Target, dihydroneopterin aldolase: MATIEMEVAVQTEIGIAPSEQGRVQALTVTLAVEVANRHSDAAARSGQISDTLDYGRMRQIVHEVFAERRWNLLEEVTTTIRDRIRALNHVESARVGITKYHPWADVARLTLTR

Starting binder, a 78-residue minibinder: SGKSLKEQFAELFGERMDLQSQFLSVFNALEAAEAAGAPSEEVSRLEKELGEVGKKLIPVIRQVRDVARKIREEAKAQ

The predicted pose of the binder on its target:
């Protein structure tokens, strides 16, 4: 079993609060994905990268999900990304986190992980 | 305009990428200034700059979503 960790920067409109309307927020999407050994082992043994297309697909899913609509709740978009990554072939498990910055003056950042 | 949906998406995606890079650069500068305890005038300037880039980015984000939706609708109709 191999673990893929990825951090994706996203800038988007999100949230239900009045202060979040018409405002772009910087988000960090974190992925921690466990993939079946045969894809990891095949790439390591052969030097071929055909089995590593899953990295690009995972990044693409993040951007596709945010492009589909304006999301109101972090919980909703986080779960959507997680479920789509979990549906990829050879994914054993996936955790997805999304970080907002300065949601209030006294909170530097807020991360929801699913 | 006569541009295809895929051509519209490519143009908007490029515009979004440019503005996104600008937004991220200013965002990182603001985070760094706050962490360093920079003067309030510098923080305010960076906050204003971030807001200005964000205002340009909002319509592009919304246009990308609209074109992506139209592409999906066109594919479904076939």
């Amino acid at each position: 079993m191999a673990t893929i960790e990825m951090e994706v920067a996203v800038q988007t409109e999100i949230g239900i609060a009045p202060s979040e309307q018409g405002r772009v927020q910087a988000l960090t999407v974190t992925l921690a994905v466990e993939v079946a050994n045969r894809h990891s082992d095949a790439a390591a043994r052969s030097g071929q990268i055909s089995d590593t297309l899953d990295y690009g697909r995972m990044r693409q899913i993040v951007h596709e999900v945010f492009a589909e609509r304006r999301w109101n709740l972090l919980e909703e978009v986080t779960t959507t990304i997680r479920d789509r990554i979990r549906a990829l072939n050879h994914v054993e498990s996936a955790r997805v986190g999304i970080t907002k910055y300065h949601p209030w003056a006294d909170v530097a950042r807020l991360t929801l992980t699913r | 305009s006569g541009k295809s949906l895929k051509e519209q998406f490519a143009e908007l995606f490029g515009e979004r990428m440019d503005l996104q890079s600008q937004f991220l650069s200013v965002f990182n500068a603001l985070e760094a200034a706050e962490a360093a305890g920079a003067p309030s005038e510098e923080v305010s300037r960076l906050e204003k700059e971030l807001g200005e880039v964000g205002k340009k980015l909002i319509p592009v984000i919304r246009q990308v979503r609209d074109v992506a939706r139209k592409i999906r609708e066109e594919a479904k109709a076939q």

The site on the target spans strands (Ala9 to Thr12, Gln25, Ala26, Tyr101), loops (Glu13, Gly22 to Val24, Arg69, Arg70, His102) and one face of a helix (Arg59, His63, Phe66 to Glu68). The binder meets it with two helices. Gln20, Phe23, Leu24 and Phe27 of the first lie mainly against the strands, while Leu57, Ile58, Arg62 and Arg65 of the second reach the loops and the end of the target's helix. All structures and outcomes here are computed predictions, so real binding may differ.

Each round makes one replacement in the reference, the best binder so far, which is initially the starting sequence.

Q: Could you check whether Leu24 to Gln gives the target a stronger partner than the reference?

A: Yes, a stronger one is predicted, and it becomes the reference. Leucine rests only against target Ala9. Glutamine keeps that contact and also reaches target Gln11, forming a hydrogen bond. A polar side chain may suit this partly polar strand better.

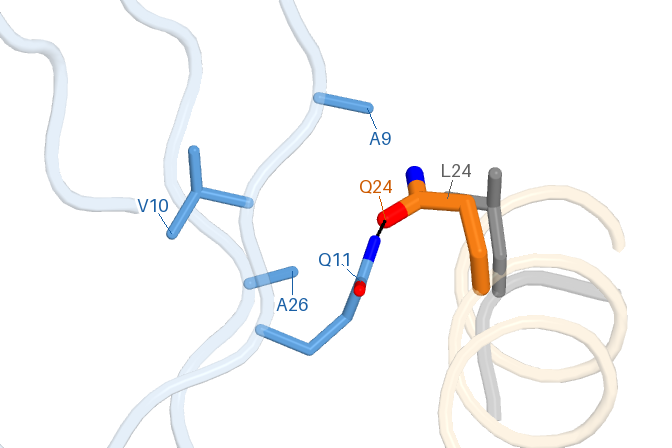
Leu24 to Gln, with the old side chain in gray, the new one in orange, and target Ala9, Val10, Gln11 and Ala26 in blue. Throughout, dashed lines are the polar contacts of just the one model drawn; only those that persist from model to model count as bonds in the text.

Q: I'm worried Phe27 to Trp might wreck binding. Should I be?

A: Yes, binding is predicted to worsen, so Phe27 stays. Both rings lie against target Ala26 and Tyr101, but with tryptophan the binder's Phe23 loses target Ala26. The larger ring may shift the first helix, at a cost that new contacts with target His63 and Ala67 do not repay.

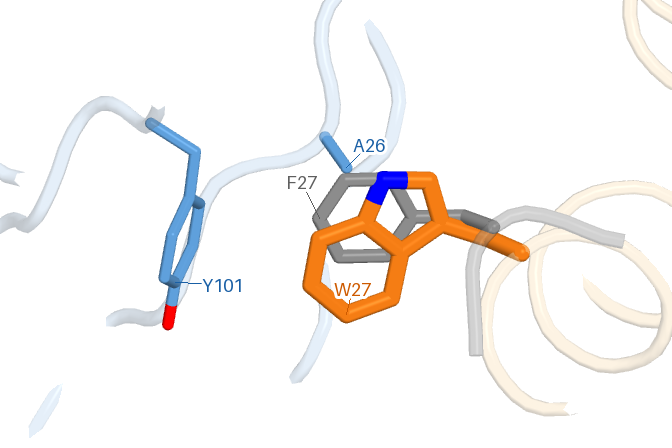
Phe27 to Trp, beside target Ala26 and Tyr101.

Q: Should I expect Gly54 to Ala to leave binding intact, or change it?

A: Expect a large change for the worse, so Gly54 stays. This second-helix glycine only grazes target Val24, whereas alanine's methyl group presses against it, and binder Ile58 loses target Glu13 and Arg23. There is probably too little room here for a side chain.

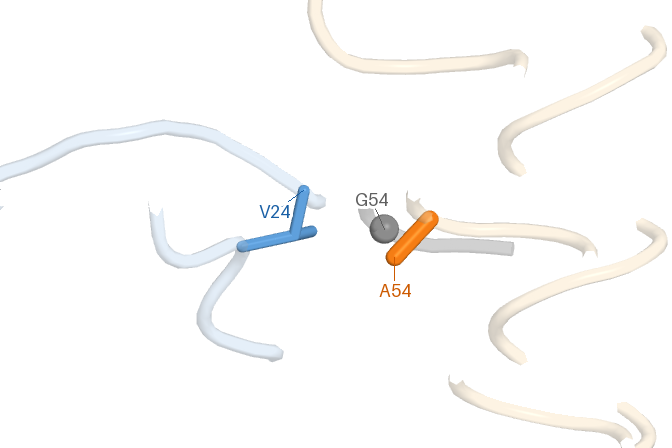
Gly54 to Ala, beside target Val24.

Q: Does Arg65 to Trp give the target a stronger partner than the reference?

A: Yes, the modelled partner is stronger, and Trp65 is carried forward. Like arginine, it touches target Arg69 and Arg70 and hydrogen-bonds to the backbone of target Phe66 and Arg69. It adds target Glu13 and Ala67, while binder Phe9 and Phe13 settle onto the target's helix. The broad ring probably fills this spot better while still offering a hydrogen-bond donor.

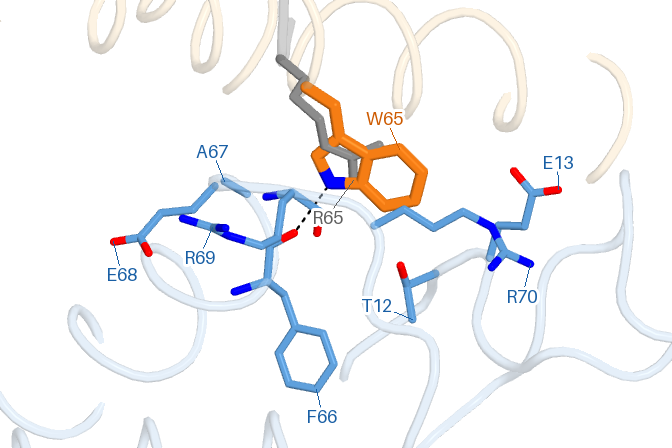
Arg65 to Trp, among target Thr12, Glu13 and Phe66 through Arg70.

Q: Should I worry that Met17 to Leu might harm binding?

A: No, predicted binding is about the same, and the reference stands. Methionine reaches from the first helix to target His63. The shorter leucine finds no lasting contact, and binder Arg16 loses a hydrogen bond to the backbone of target Gln11. Neither contact appears essential.

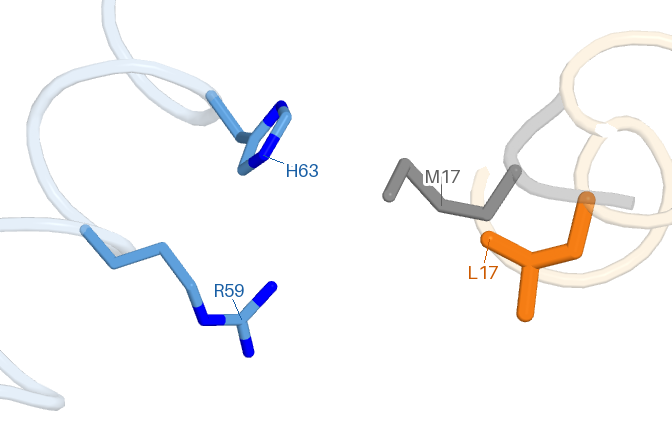
Met17 to Leu, near target Arg59 and His63.

Q: Will Lys76 to Ala leave binding as it is, or change it?

A: Binding is expected to stay intact, and Lys76 is retained. This position lies near the end of the second helix, where neither residue holds on to the target, so removing the charge takes no contact away.

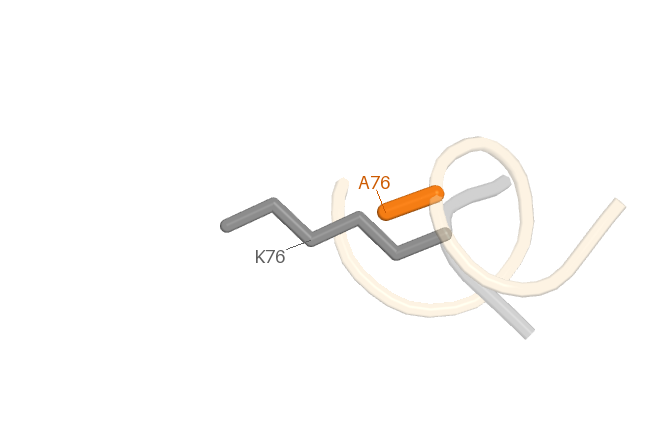
Lys76 to Ala, with no target residue close enough to be drawn.

Q: If you have time, could you check whether Ile58 to Val makes a stronger partner?

A: It makes an equivalent one in the prediction, so Ile58 stays. Isoleucine lies across target Glu13, Gly22, Arg23 and Val24. Valine, one carbon smaller, keeps only Gly22, and binder Arg16 loses its bond to the backbone of target Gln11. Full coverage of these loops seems dispensable.

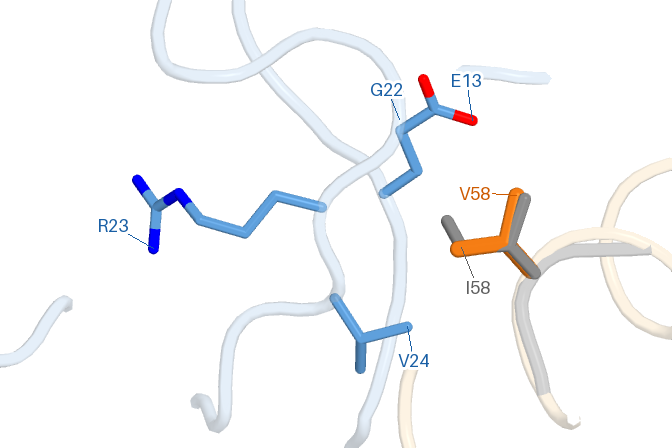
Ile58 to Val, beside target Glu13, Gly22, Arg23 and Val24.

Q: Is there reason to fear that Val64 to Met spoils binding?

A: No, it seems to leave computed binding alone, and the reference is unchanged. Both side chains rest on target Ala67 from the second helix, and methionine's extra length finds nothing further to touch.

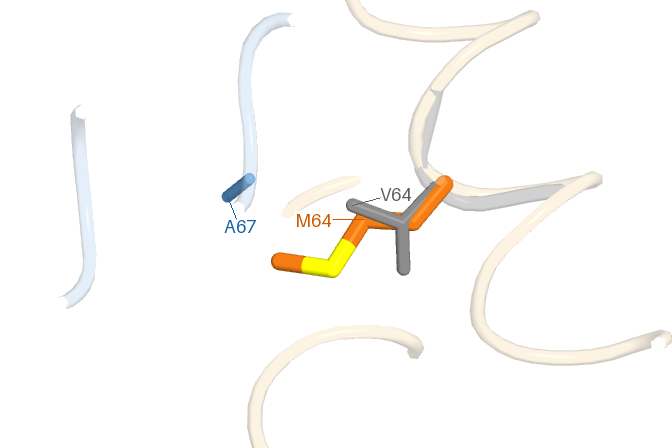
Val64 to Met, beside target Ala67.

Q: Should I expect Trp65 to Lys to preserve binding, or alter it?

A: Predicted binding becomes far worse, so Trp65 stays. Lysine still touches target Ala67 and Arg69, but gives up target Glu13, Arg70 and both backbone hydrogen bonds. Binder Phe9 and Phe13 also leave the target's helix. A thin, flexible chain apparently cannot replace the ring, and its charge may be unwelcome beside two target arginines.

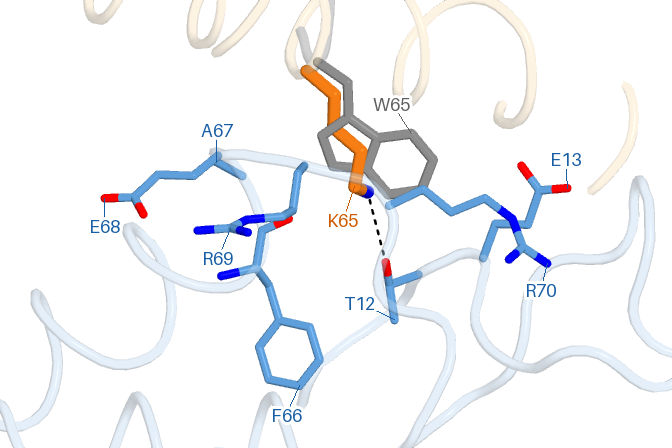
Trp65 to Lys, among target Thr12, Glu13 and Phe66 through Arg70.

Q: Would Gln24 to Ser give the target a stronger partner?

A: No, an equivalent one is predicted, and Gln24 stays. Serine only brushes target Gln11, losing glutamine's hydrogen bond there and its contact with target Ala9. Binder Gln20 also loses its bond to target Gln11. The earlier gain over leucine may therefore owe more to polarity than to any particular bond.

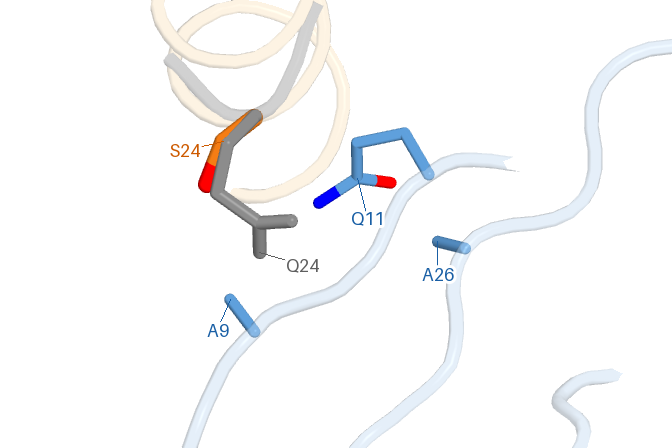
Gln24 to Ser, near target Ala9, Gln11 and Ala26.

Q: I'm concerned Trp65 to Leu might damage binding. Should I be?

A: Yes, the prediction is far worse, and Trp65 is kept. The leucine variant cannot be placed reliably on the target, so its contacts are unknown. Leucine lacks both the broad ring and the side-chain donor, which suggests that being hydrophobic is not enough here.

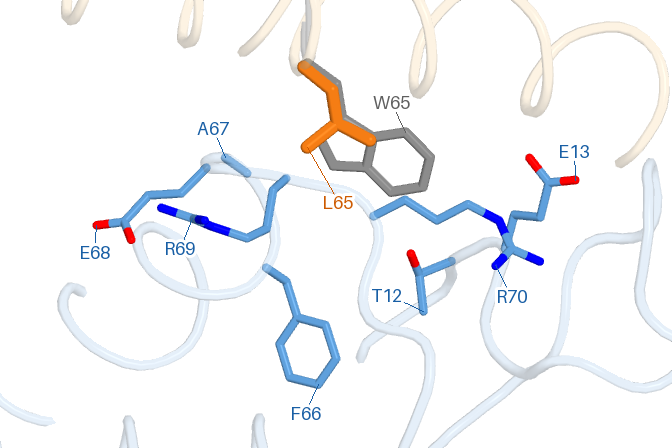
Trp65 to Leu, laid onto the reference's pose, among target Thr12, Glu13 and Phe66 through Arg70.

Q: Does Arg72 to Lys leave binding intact, or change it?

A: It leaves modelled binding intact, so the reference stands. Late in the second helix, arginine hydrogen-bonds to the backbone of target Glu68 but sits near the like charge of target Arg69. Lysine makes no persistent contact, so a lost bond and eased repulsion may cancel out.

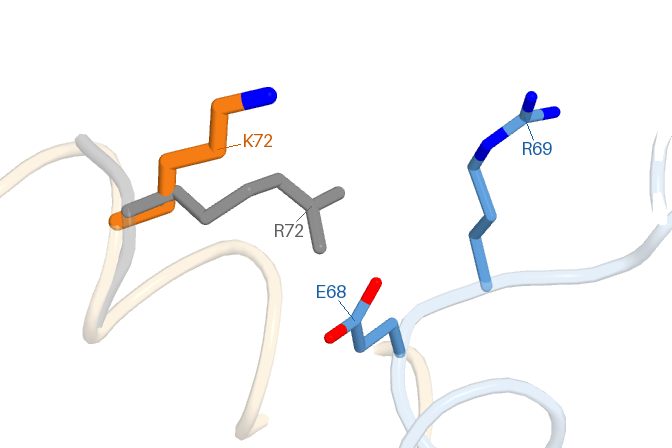
Arg72 to Lys, near target Glu68 and Arg69.

Q: Could you see whether Ile58 to Lys makes a stronger partner than the reference?

A: It is computed to be about equal, and Ile58 remains. Lysine keeps target Glu13, Gly22 and Val24, loses Arg23, and bonds to the backbone of Gly22. Binder Ile61 also picks up target Val24. Lysine's hydrocarbon stem can apparently do much of isoleucine's job.

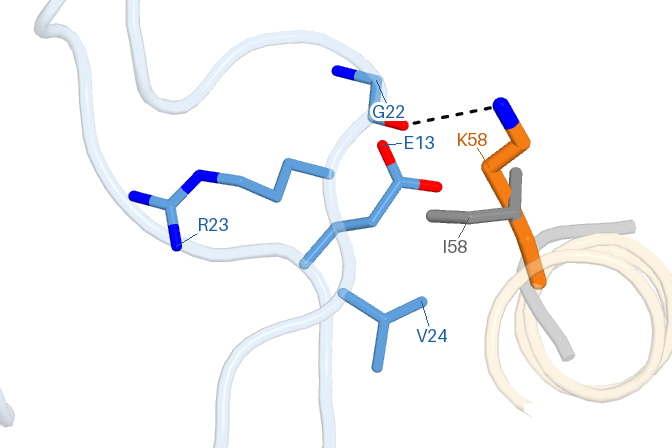
Ile58 to Lys, beside target Glu13, Gly22, Arg23 and Val24.

Q: Should I be worried that Phe27 to Ile might upset binding?

A: No, little change is predicted, and Phe27 stays. The ring covers target Ala26 and Tyr101, whereas isoleucine merely skims Ala26. Elsewhere, contacts with target Ala9 and Gln11 thin out while others form with target Phe66 and Arg69, perhaps compensating. This position seems to accept a smaller residue more readily than a larger one.

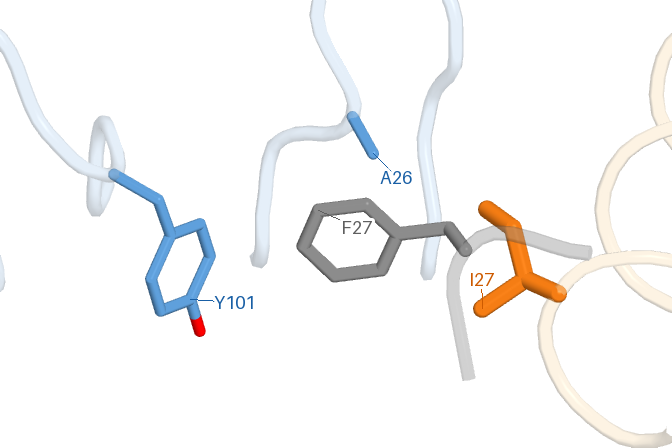
Phe27 to Ile, beside target Ala26 and Tyr101.

Q: Should I expect Met17 to Ile to keep binding steady, or shift it?

A: Expect it to hold steady, with Met17 retained. Like leucine, isoleucine lets go of target His63, and binder Arg16 loses its bond to the backbone of target Gln11. Methionine's reach again seems to add little.

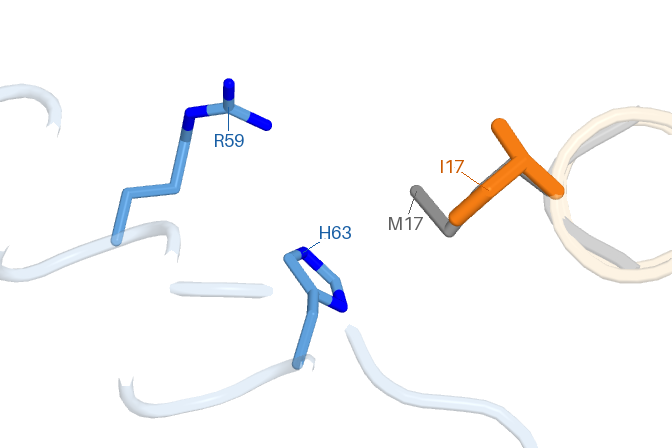
Met17 to Ile, near target Arg59 and His63.

Q: Can you check whether Gln20 to Gly gives the target a stronger partner?

A: Yes, a stronger partner is predicted, and it becomes the reference. Glutamine leans on target Gln11 and hydrogen-bonds to it, while glycine hardly reaches it. No new contact appears elsewhere, so the contacts do not explain the gain.

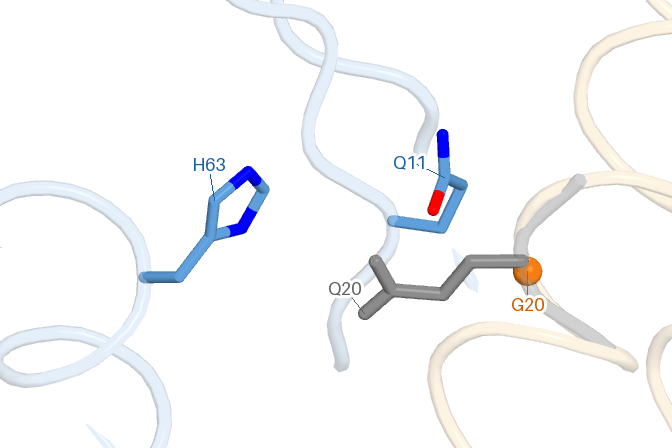
Gln20 to Gly, near target Gln11 and His63.

Q: I'm worried Gln24 to Asn might weaken binding. Should I be?

A: No, modelled binding is much the same, and Gln24 stays. One carbon shorter, asparagine only grazes target Ala9 and Gln11 and loses the hydrogen bond to the latter. As with serine, a smaller polar residue seems sufficient.

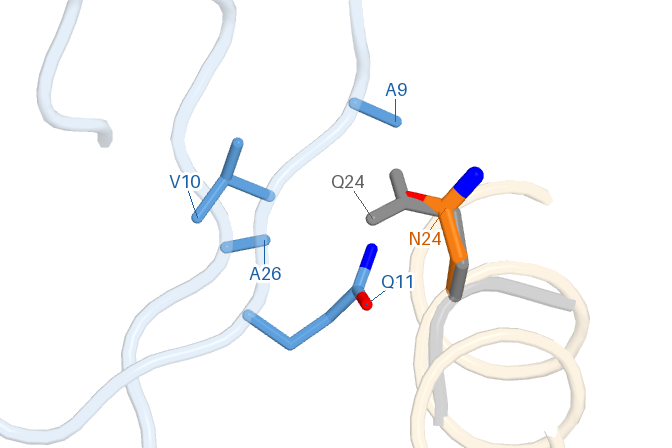
Gln24 to Asn, near target Ala9, Val10, Gln11 and Ala26.

Q: Would Arg16 to Met leave binding intact, or change it?

A: It is predicted to leave it intact, and Arg16 is kept. From the first helix, arginine hydrogen-bonds to target Thr12 and the backbone of target Gln11. Methionine makes neither bond and just brushes target Ala67. Such bonds compete with water, which may limit their worth.

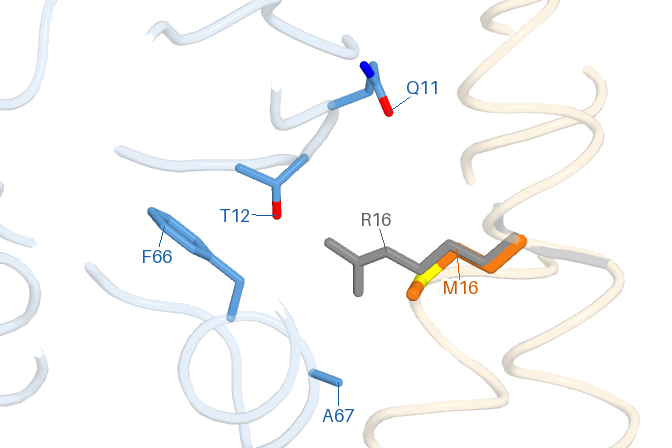
Arg16 to Met, near target Gln11, Thr12, Phe66 and Ala67.

Q: Does Phe23 to Tyr make a stronger partner than the reference?

A: No, the computed partner is equivalent, and Phe23 stays. Both rings lie against target Gln11 and Val24. Tyrosine, with its added hydroxyl, bonds to the backbone of target Val24 but loses target Ala26, in what looks like an even trade.

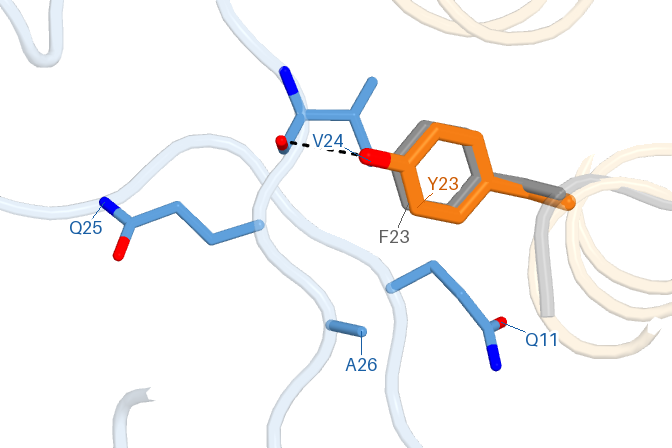
Phe23 to Tyr, beside target Gln11, Val24, Gln25 and Ala26.

The best design overall carries Gln20 to Gly, Leu24 to Gln and Arg65 to Trp. It is predicted to bind far better than the start, with a confidently modelled interface.

Final binder: SGKSLKEQFAELFGERMDLGSQFQSVFNALEAAEAAGAPSEEVSRLEKELGEVGKKLIPVIRQVWDVARKIREEAKAQ

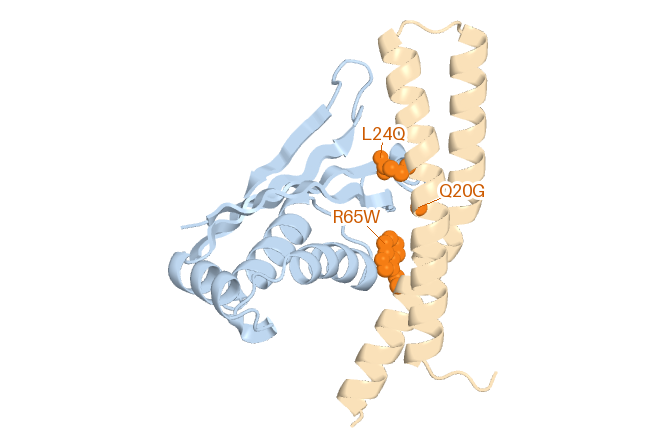
The whole final complex, with the target in pale blue, the binder in pale orange and the side chains that differ from the start as orange spheres.

Q: What does this target want from a binder?

A: The predictions are most demanding at two places on the binder's second helix. At position 65 they favor tryptophan, a broad ring that can also bond to the backbone at the end of the target's helix. At position 54, facing target Val24, they favor glycine. On the first helix they prefer a polar residue at 24, whether glutamine, asparagine or serine, and glycine over glutamine at 20.

Around these, binder Phe9 and Phe13 cover the target's helix, binder Phe23 and Leu57 meet target Val24, and binder Arg62 forms a salt bridge with target Glu13. Of that group only position 23 is varied, and it accepts either phenylalanine or tyrosine. Binder positions 16, 17, 58, 64, 72 and 76 tolerate the replacements tried, and 27 accepts isoleucine. The predictions argue against tryptophan at 27, and strongly against alanine at 54 and lysine or leucine at 65.